Designing a minibinder against polyketide cyclase from Agromyces

The target was polyketide cyclase from Agromyces: MLRMARAGSVVSDERRPTMTEIKTTIQIDRPRSEVFAYLTDLRNAPEWSTELLRRTFDGDDVELGTTGVDELRALGRVLVTPWEVTEYLPPESIEIEFGGALSATSHFSFEEAESGASTLMTCVTDLHLRGALLRLLTPLVAMDARRADEAQFRRAKEIIESRATKADARSGDR

The starting minibinder had this sequence: MSEEVEALLIALARAGPHLSIGRYKARVRALRENASEDEREAADRMIRVLDEAEREVRRRARR

The predicted pose of the binder on its target:
Amino acid sequence: MLRMARAGSVVSDERRPTMTEIKTTIQIDRPRSEVFAYLTDLRNAPEWSTELLRRTFDGDDVELGTTGVDELRALGRVLVTPWEVTEYLPPESIEIEFGGALSATSHFSFEEAESGASTLMTCVTDLHLRGALLRLLTPLVAMDARRADEAQFRRAKEIIESRATKADARSGDR
Amino acid sequence: MSEEVEALLIALARAGPHLSIGRYKARVRALRENASEDEREAADRMIRVLDEAEREVRRRARR
């Protein structure tokens, strides 16, 4: 009986959509094409995502349908997460679907700001939490994931902006 | 390793310096109260993982 299931059971969790949304927006003070190129070269991910040991993928370039594998280290273990590019619209957006034990979909969109001198990047991640224990932790997982995204994207901002400074210096040193 | 424990490990790894481990432990312990034997074993494994993660966070904070 549905009312008794709601009152005394978590069995009803199997019937609900279980997407938890995390949205992060950051301004990166470089043109959109530069920001998009850095972030969508998926081999760059370990530079701004410190928990990521290795990212490997099939083929030479990112495109719609590219698949790969991430390796993460946690507490002496190496954890493996498969992924697929499910949207690729340069220089405007990329979407990646992550599988494995903690599945998620991350959609990145890039808008011009400051008359094209800057980029407003928005990442929307939908977390797919399964199992009674993990679902109970949803608010904490979402909060910590948002904080991690903010930190990682701040790192990406710093790298992208500093690369422009280095490129300018090298041109002067010719 | 159960899928739920692996998912927790991935969440902790992606979060980096963890801010909420004590609250995670409190909620997992509350769930254990009415858990089946299988769920209790999974909760116990989660608590051990969270204890280890908490010690790792403390070591990093001292550097």
């Amino acid at each position: 009986m549905l009312r008794m299931a709601r009152a005394g059971s978590v069995v009803s969790d199997e019937r609900r959509p279980t997407m938890t949304e995390i949205k992060t927006t950051i301004q990166i003070d470089r043109p959109r094409s530069e920001v998009f190129a850095y972030l969508t070269d998926l081999r760059n991910a370990p530079e701004w995502s410190t928990e990521l040991l290795r990212r490997t993928f099939d083929g030479d370039d990112v495109e719609l349908g590219t698949t790969g594998v991430d390796e993460l280290r946690a507490l002496g273990r190496v954890l493996v997460t498969p992924w697929e590019v499910t949207e690729y619209l340069p220089p405007e957006s990329i979407e990646i679907e992550f599988g494995g034990a903690l599945s998620a979909t991350s959609h990145f969109s890039f808008e011009e700001a400051e008359s094209g001198a800057s980029t407003l990047m928005t990442c929307v991640t939908d977390l797919h939490l399964r199992g009674a224990l993990l679902r109970l932790l949803t608010p904490l997982v979402a909060m910590d994931a948002r904080r991690a995204d903010e930190a990682q994207f701040r790192r990406a901002k710093e790298i992208i902006e500093s690369r422009a400074t280095k490129a300018d210096a090298r041109s002067g040193d010719r | 390793m159960s899928e739920e424990v692996e998912a927790l490990l991935i969440a902790l790894a992606r979060a980096g310096p963890h801010l909420s481990i004590g609250r995670y432990k409190a909620r997992v312990r509350a769930l254990r109260e009415n858990a089946s034997e299988d769920e209790r074993e999974a909760a116990d494994r989660m608590i051990r993982v969270l204890d280890e993660a908490e010690r790792e966070v403390r070591r990093r904070a001292r550097r």

All structures and binding effects described here were predicted by computation, not measured in a laboratory.

The first mutant changed the binder's Ala7 to Ile and Val49 to Ile. Ala7, in helix 1, lay against target Ala101 and Leu102, while Val49, in helix 3, grazed target Leu75. The mutant ranked far lower than the starting design, which remained the current lead. It could not be placed reliably on the target. A branched side chain may have been too bulky at position 7, but the two changes were not tested separately.

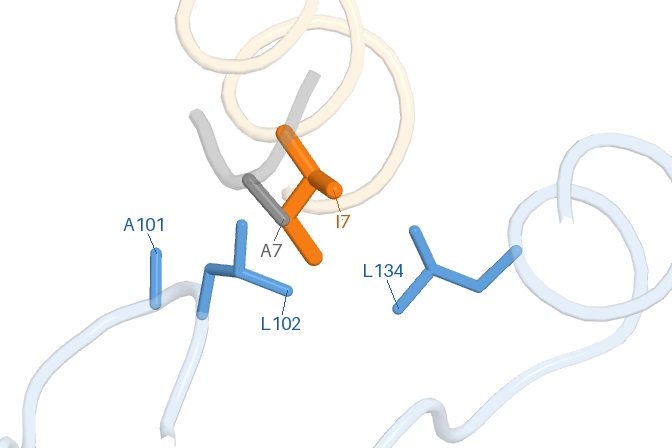
Ala7 to Ile beside target Ala101, Leu102 and Leu134, with the old side chain gray, the new one orange and target residues blue. The close-ups each come from a single predicted structure, whose polar contacts are dashed; the text follows the consensus of the predictions, so the two can differ.

Next came Glu6 to Phe, Ala7 to Lys and Ile10 to Tyr, all in binder helix 1. Glu6 had touched target Ala101, Ala7 had touched Ala101 and Leu102, and Ile10 had met Leu79 and Leu102. This combination was predicted to bind far worse and was dropped. No dependable binding arrangement emerged, perhaps because the larger side chains crowded a closely fitted face of the helix.

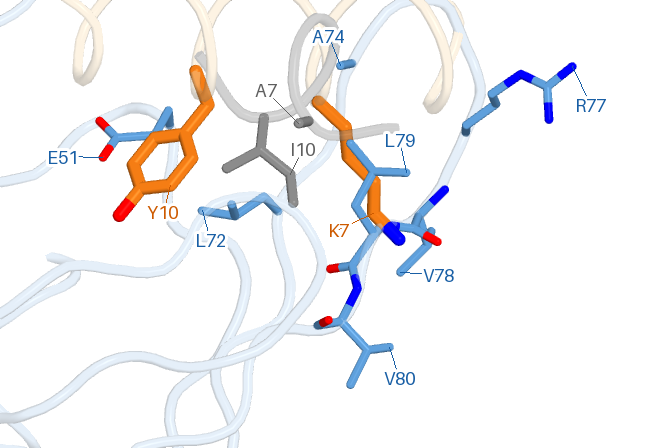
Ile10 to Tyr and Ala7 to Lys, laid onto the earlier design's pose, with target residues including Leu72, Arg77 and Leu79.

In binder helix 2, Tyr24 to His replaced a ring that contacted target Leu137, Leu140 and Val141 and hydrogen-bonded to Asp144. The modelled interface improved, and this mutant became the current lead. His24 gave up Leu137 but kept the rest, including the hydrogen bond. Binder Leu19 and the backbone of Ser20 now also engaged target Asp144, and binder Ala13 reached target Leu72, although binder Glu4 lost its packing against target Leu133. The smaller polar ring probably let the neighbouring loop settle closer to Asp144.

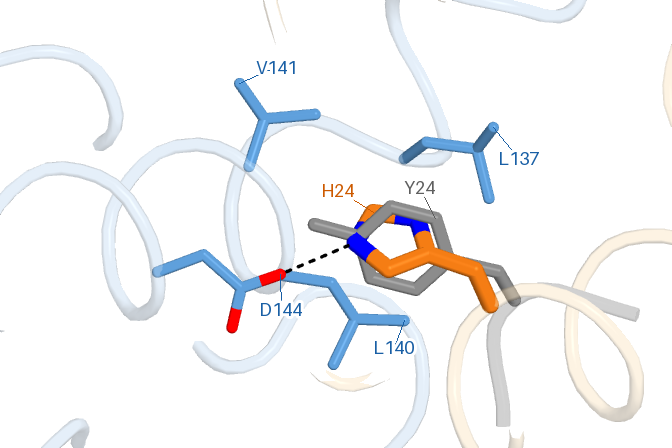
Tyr24 to His with target Leu137, Leu140, Val141 and Asp144.

Ala15 to Phe altered the end of binder helix 1, where the alanine rested on target Asp144. This mutant ranked higher, and the change was carried forward. The ring reached target Leu102, Val141, Ala145 and Ala148, apparently filling a hydrophobic recess that a methyl group could not. Along the same helix, Glu6 gained a hydrogen bond to the backbone of target Ala101, and Ile10 traded target Leu79 for Gly100.

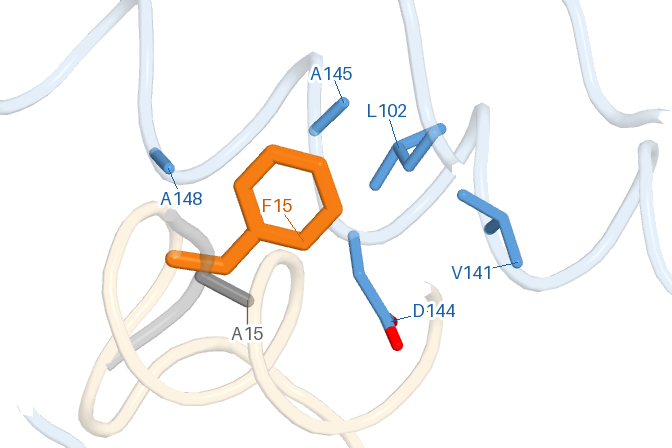
Ala15 to Phe among target Leu102, Val141, Asp144, Ala145 and Ala148.

The following mutant paired Leu19 to Phe, in the binder's loop after helix 1, with Glu39 to Asp in helix 3. Leu19 had leaned on target Asp144, and Glu39 had only brushed target Ala132 and Leu133. The pair was superior by the score, so both joined the current lead. Phe19 made just glancing contact with Asp144, and Asp39 stayed as peripheral as the glutamate, though binder Phe15 picked up Asp144. These contacts did not clearly explain the gain or show which change supplied it.

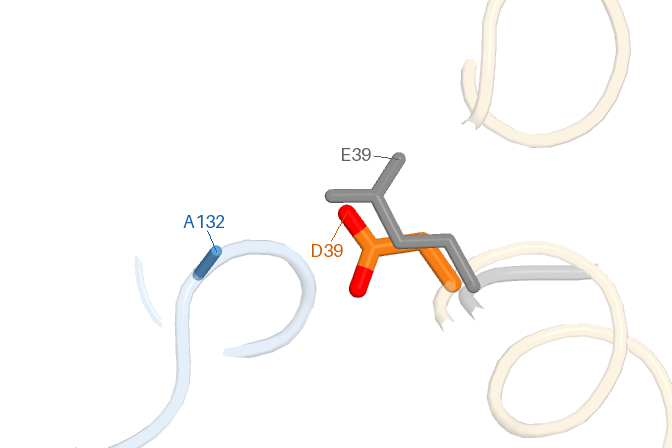
Glu39 to Asp near target Ala132.

Val57 to Ala shortened a residue in binder helix 3 that had no persistent contact with the target. The change was expected to hurt binding, and valine stayed. The alanine did not engage the target either, so any cause was presumably indirect, such as looser packing within the binder.

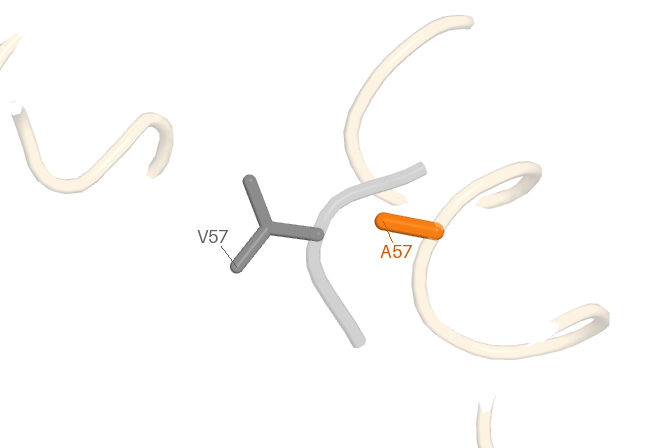
Val57 to Ala, with no target residue close enough to be drawn.

Back in binder helix 1, Leu9 to Ile reshaped a side chain lying across target Ala74, Leu75, Arg77 and Leu79. Predicted binding was about the same, and the current lead stood. Ile9 kept only Leu79, but binder Glu4 gained contact with target Gly131 and hydrogen bonds to the backbone of Ala132 and Leu133. Gains in one place may have offset losses in others.

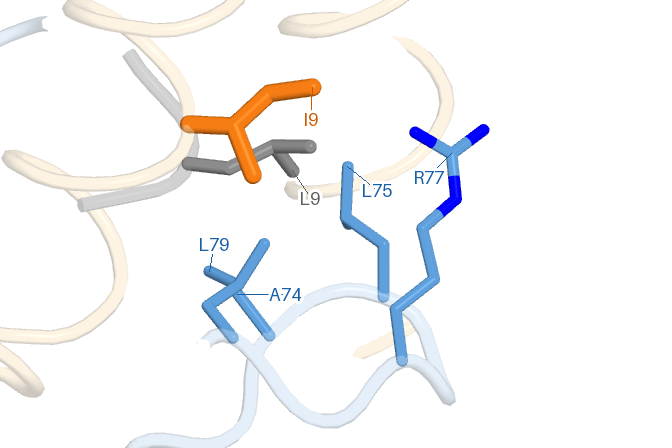
Leu9 to Ile beside target Ala74, Leu75, Arg77 and Leu79.

Glu3 to Asp trimmed an acid near the start of binder helix 1 that touched target Ala101 and formed a salt bridge with Arg130. The mutant ranked about level and was not adopted. Asp3 preserved both interactions, suggesting that either length of acid could serve. A new salt bridge between binder Glu52 and target Arg77 brought no evident advantage.

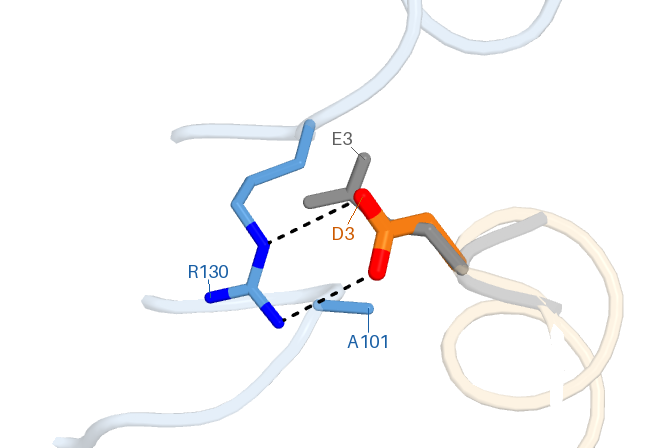
Glu3 to Asp with target Ala101 and Arg130.

Phe15 to Tyr added a hydroxyl to the binder ring seated against target Val141, Asp144, Ala145 and Ala148. By the score there was little to choose between them, and Phe15 remained. Tyrosine covered much the same patch, exchanging Val141 for Leu102, so the shared aromatic ring seemed to be what counted. Binder Arg14 lost both its salt bridge to target Asp70 and its repulsive approach to target Arg55, effects that may have cancelled.

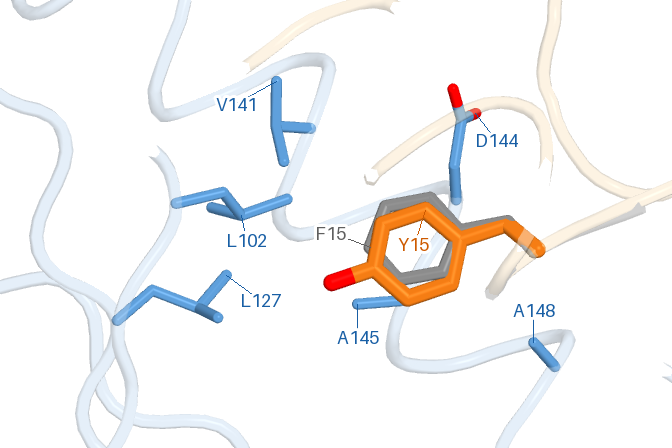
Phe15 to Tyr among target Leu102, Val141, Asp144, Ala145 and Ala148.

Ile10 to Val removed a methyl group from binder helix 1, where the isoleucine then contacted target Thr81, Gly100 and Leu102. The modelled interface was about as good as before, and the current lead kept isoleucine. Val10 held Thr81 and Leu102 and met Leu79 in place of Gly100. A slightly smaller branched hydrophobe apparently fitted this surface equally well.

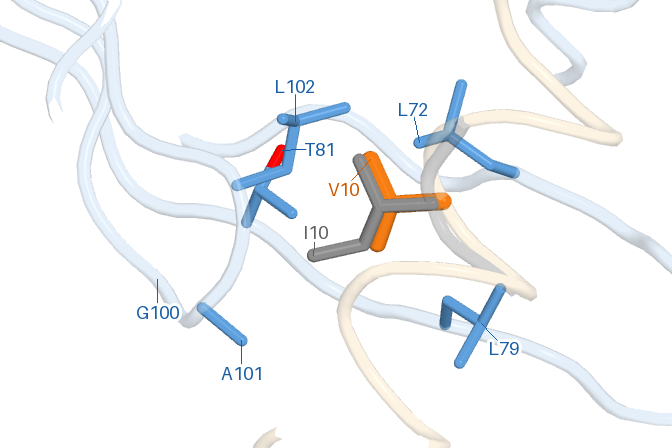
Ile10 to Val near target Leu79, Thr81, Gly100 and Leu102.

In binder helix 3, Glu52 to Ala cut back a side chain resting on target Leu75. The ranking hardly moved, and the change was left behind. Alanine only skimmed Leu75, while binder Leu9 lost target Arg77 and binder Leu12 lost Leu75. These contacts at the rim probably contributed little.

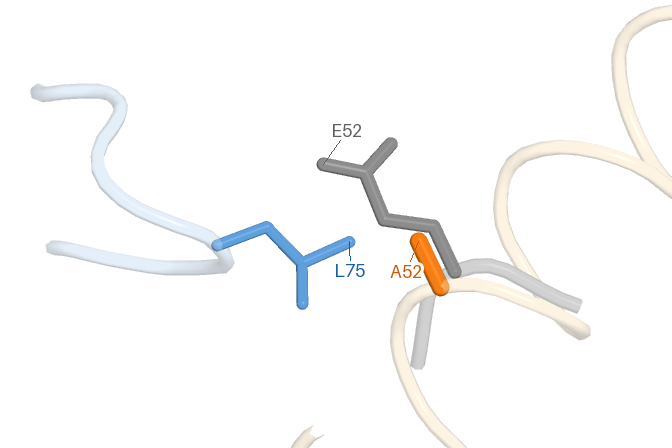
Glu52 to Ala beside target Leu75.

Another mutant made a change in each binder helix: Ala11 to Leu, Ala30 to Glu and Ala42 to Ile. Ala11 had scarcely reached target Leu102, Ala42 had just grazed target Leu133, and Ala30 had no lasting target contact. It was predicted to bind better and became the current lead with all three changes. Leu11 nestled against Leu102 and target Val141, Ile42 met Leu133, and Glu30 stayed out of the interface. Binder Glu4 also gained hydrogen bonds to the backbone of target Leu133 and Leu134. Filling hydrophobic gaps was the likely benefit, although no single change could be credited.

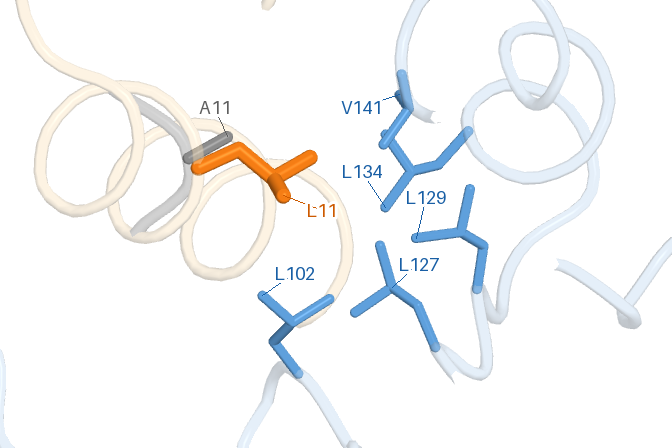
Ala11 to Leu among target Leu102, Leu127, Leu129, Leu134 and Val141.

Phe15 to Leu and Gly16 to Asn were then combined where binder helix 1 turned into the loop. Phe15 had covered target Val141, Asp144, Ala145 and Ala148, and Gly16 had lightly touched target Glu51. The result was far inferior by the score and was discarded. With no trustworthy model of the complex, the cause stayed open. Losing the ring may have left the recess underfilled, or the turn may have needed glycine's backbone freedom.

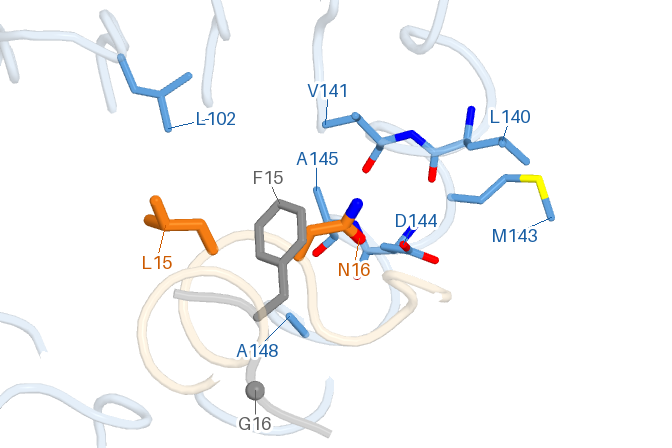
Phe15 to Leu and Gly16 to Asn, laid onto the earlier design's pose, with target residues including Val141, Asp144, Ala145 and Ala148.

Ile10 to Tyr was now made alone, at a binder position that contacted target Leu79 and Leu102 in the current lead. The modelled interface deteriorated sharply, and Ile10 was retained. Tyrosine kept both partners and added target Leu72, but the binder shifted. Despite some new contacts elsewhere, binder Glu3 lost target Ala101 and its salt bridge to Arg130, and binder Glu4 lost target Gly131. Since valine had been tolerated, the ring was probably too large to let helix 1 sit in place.

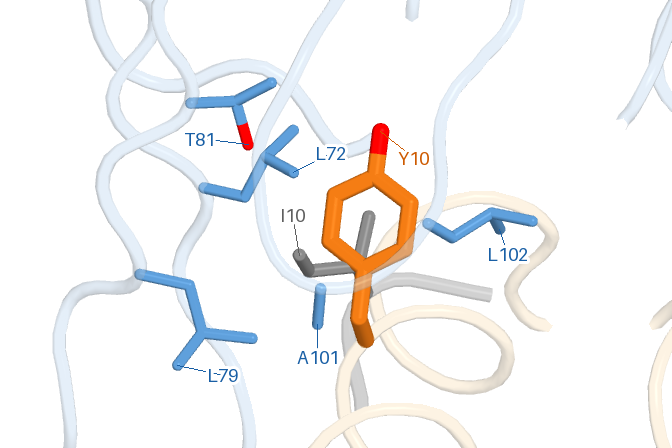
Ile10 to Tyr near target Leu72, Leu79, Thr81 and Leu102.

A further mutant combined Leu11 to Ile, His24 to Trp and Glu52 to Val in the binder. Leu11 had contacted target Leu102 and Val141, His24 had met target Leu140 and Val141 while hydrogen-bonding to Asp144, and Glu52 had lain on target Leu75. It ranked lower and was set aside. Ile11 lost Val141 and Val52 kept Leu75, whereas Trp24 retained the histidine's interactions and added target Leu137 and Leu134. Poorer reach at position 11 or excess bulk at 24 could have been responsible, but neither was isolated.

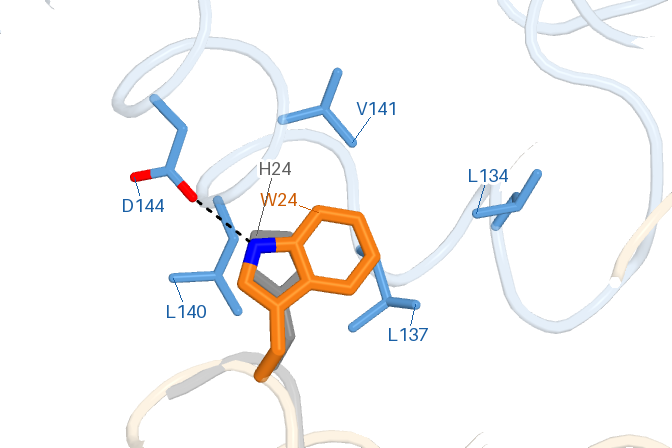
His24 to Trp with target Leu134, Leu137, Leu140, Val141 and Asp144.

Leu11 to Tyr and Arg27 to Trp placed aromatic rings in binder helices 1 and 2. Leu11 had sat against target Leu102 and Val141, and Arg27 had stretched along target Leu137 and Leu140. Together the changes were expected to hurt binding severely, and neither was kept. The binder's position on the target became uncertain. Either rigid ring may have overfilled a space that suited a more adaptable side chain.

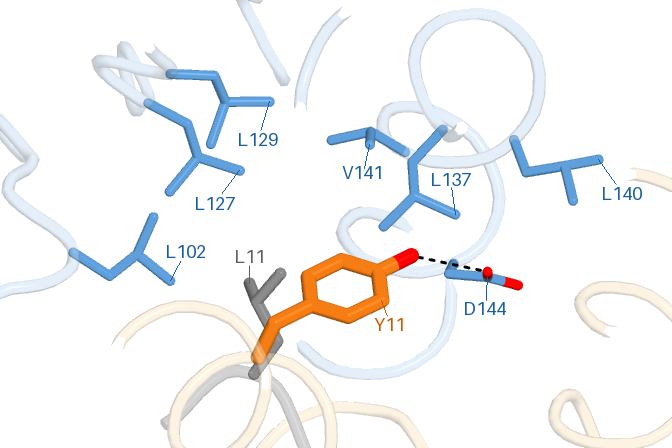
Leu11 to Tyr among target residues including Leu102, Leu137, Val141 and Asp144.

The best design overall carried Ala11 to Leu, Ala15 to Phe, Leu19 to Phe, Tyr24 to His, Ala30 to Glu, Glu39 to Asp and Ala42 to Ile. It ranked far higher than the start, and its interface was predicted with confidence.

Its sequence was: MSEEVEALLILLARFGPHFSIGRHKARVRELRENASEDDREIADRMIRVLDEAEREVRRRARR

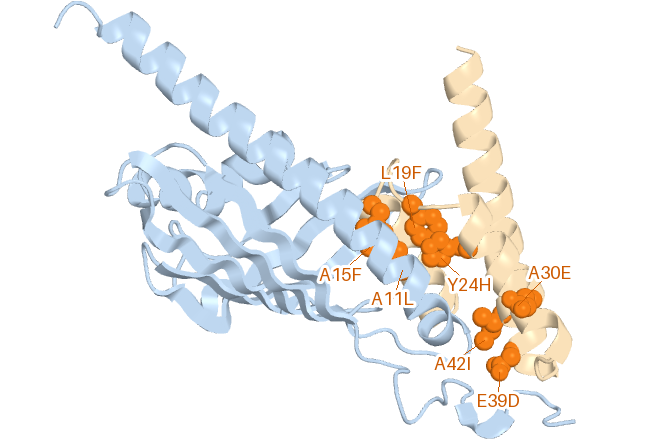
The whole final complex, with the target pale blue, the binder pale orange and side chains that differ from the start as orange spheres.

Against this target, the predictions favored a binder whose first helix presented hydrophobic side chains of carefully matched size. That meant alanine at 7 against target Ala101 and Leu102, Leu or Ile at 9 and Ile or Val at 10 near target Leu79, and leucine at 11 spanning target Leu102 and Val141. Position 15 did best with an aromatic ring, Phe or Tyr, against target Ala145 and Ala148. Binder Arg27, Val28, Leu31, Ile42 and Met46 extended the nonpolar contact over the target's leucines from Leu133 to Leu140.

The favored polar anchors were a compact histidine at binder position 24, hydrogen-bonding to target Asp144 alongside binder Ser20, and an acid at 3 paired with target Arg130. Binder Glu4 also held the target backbone at Leu133 and Leu134. The predictions argued against tyrosine at 10 and against trimming Val57 to alanine, even though it lay outside the interface. Less certainly, because the changes came in combinations, they disfavored larger residues at 7, bulky rings at 11, 24 or 27, and replacing the aromatic residue and glycine at 15 and 16.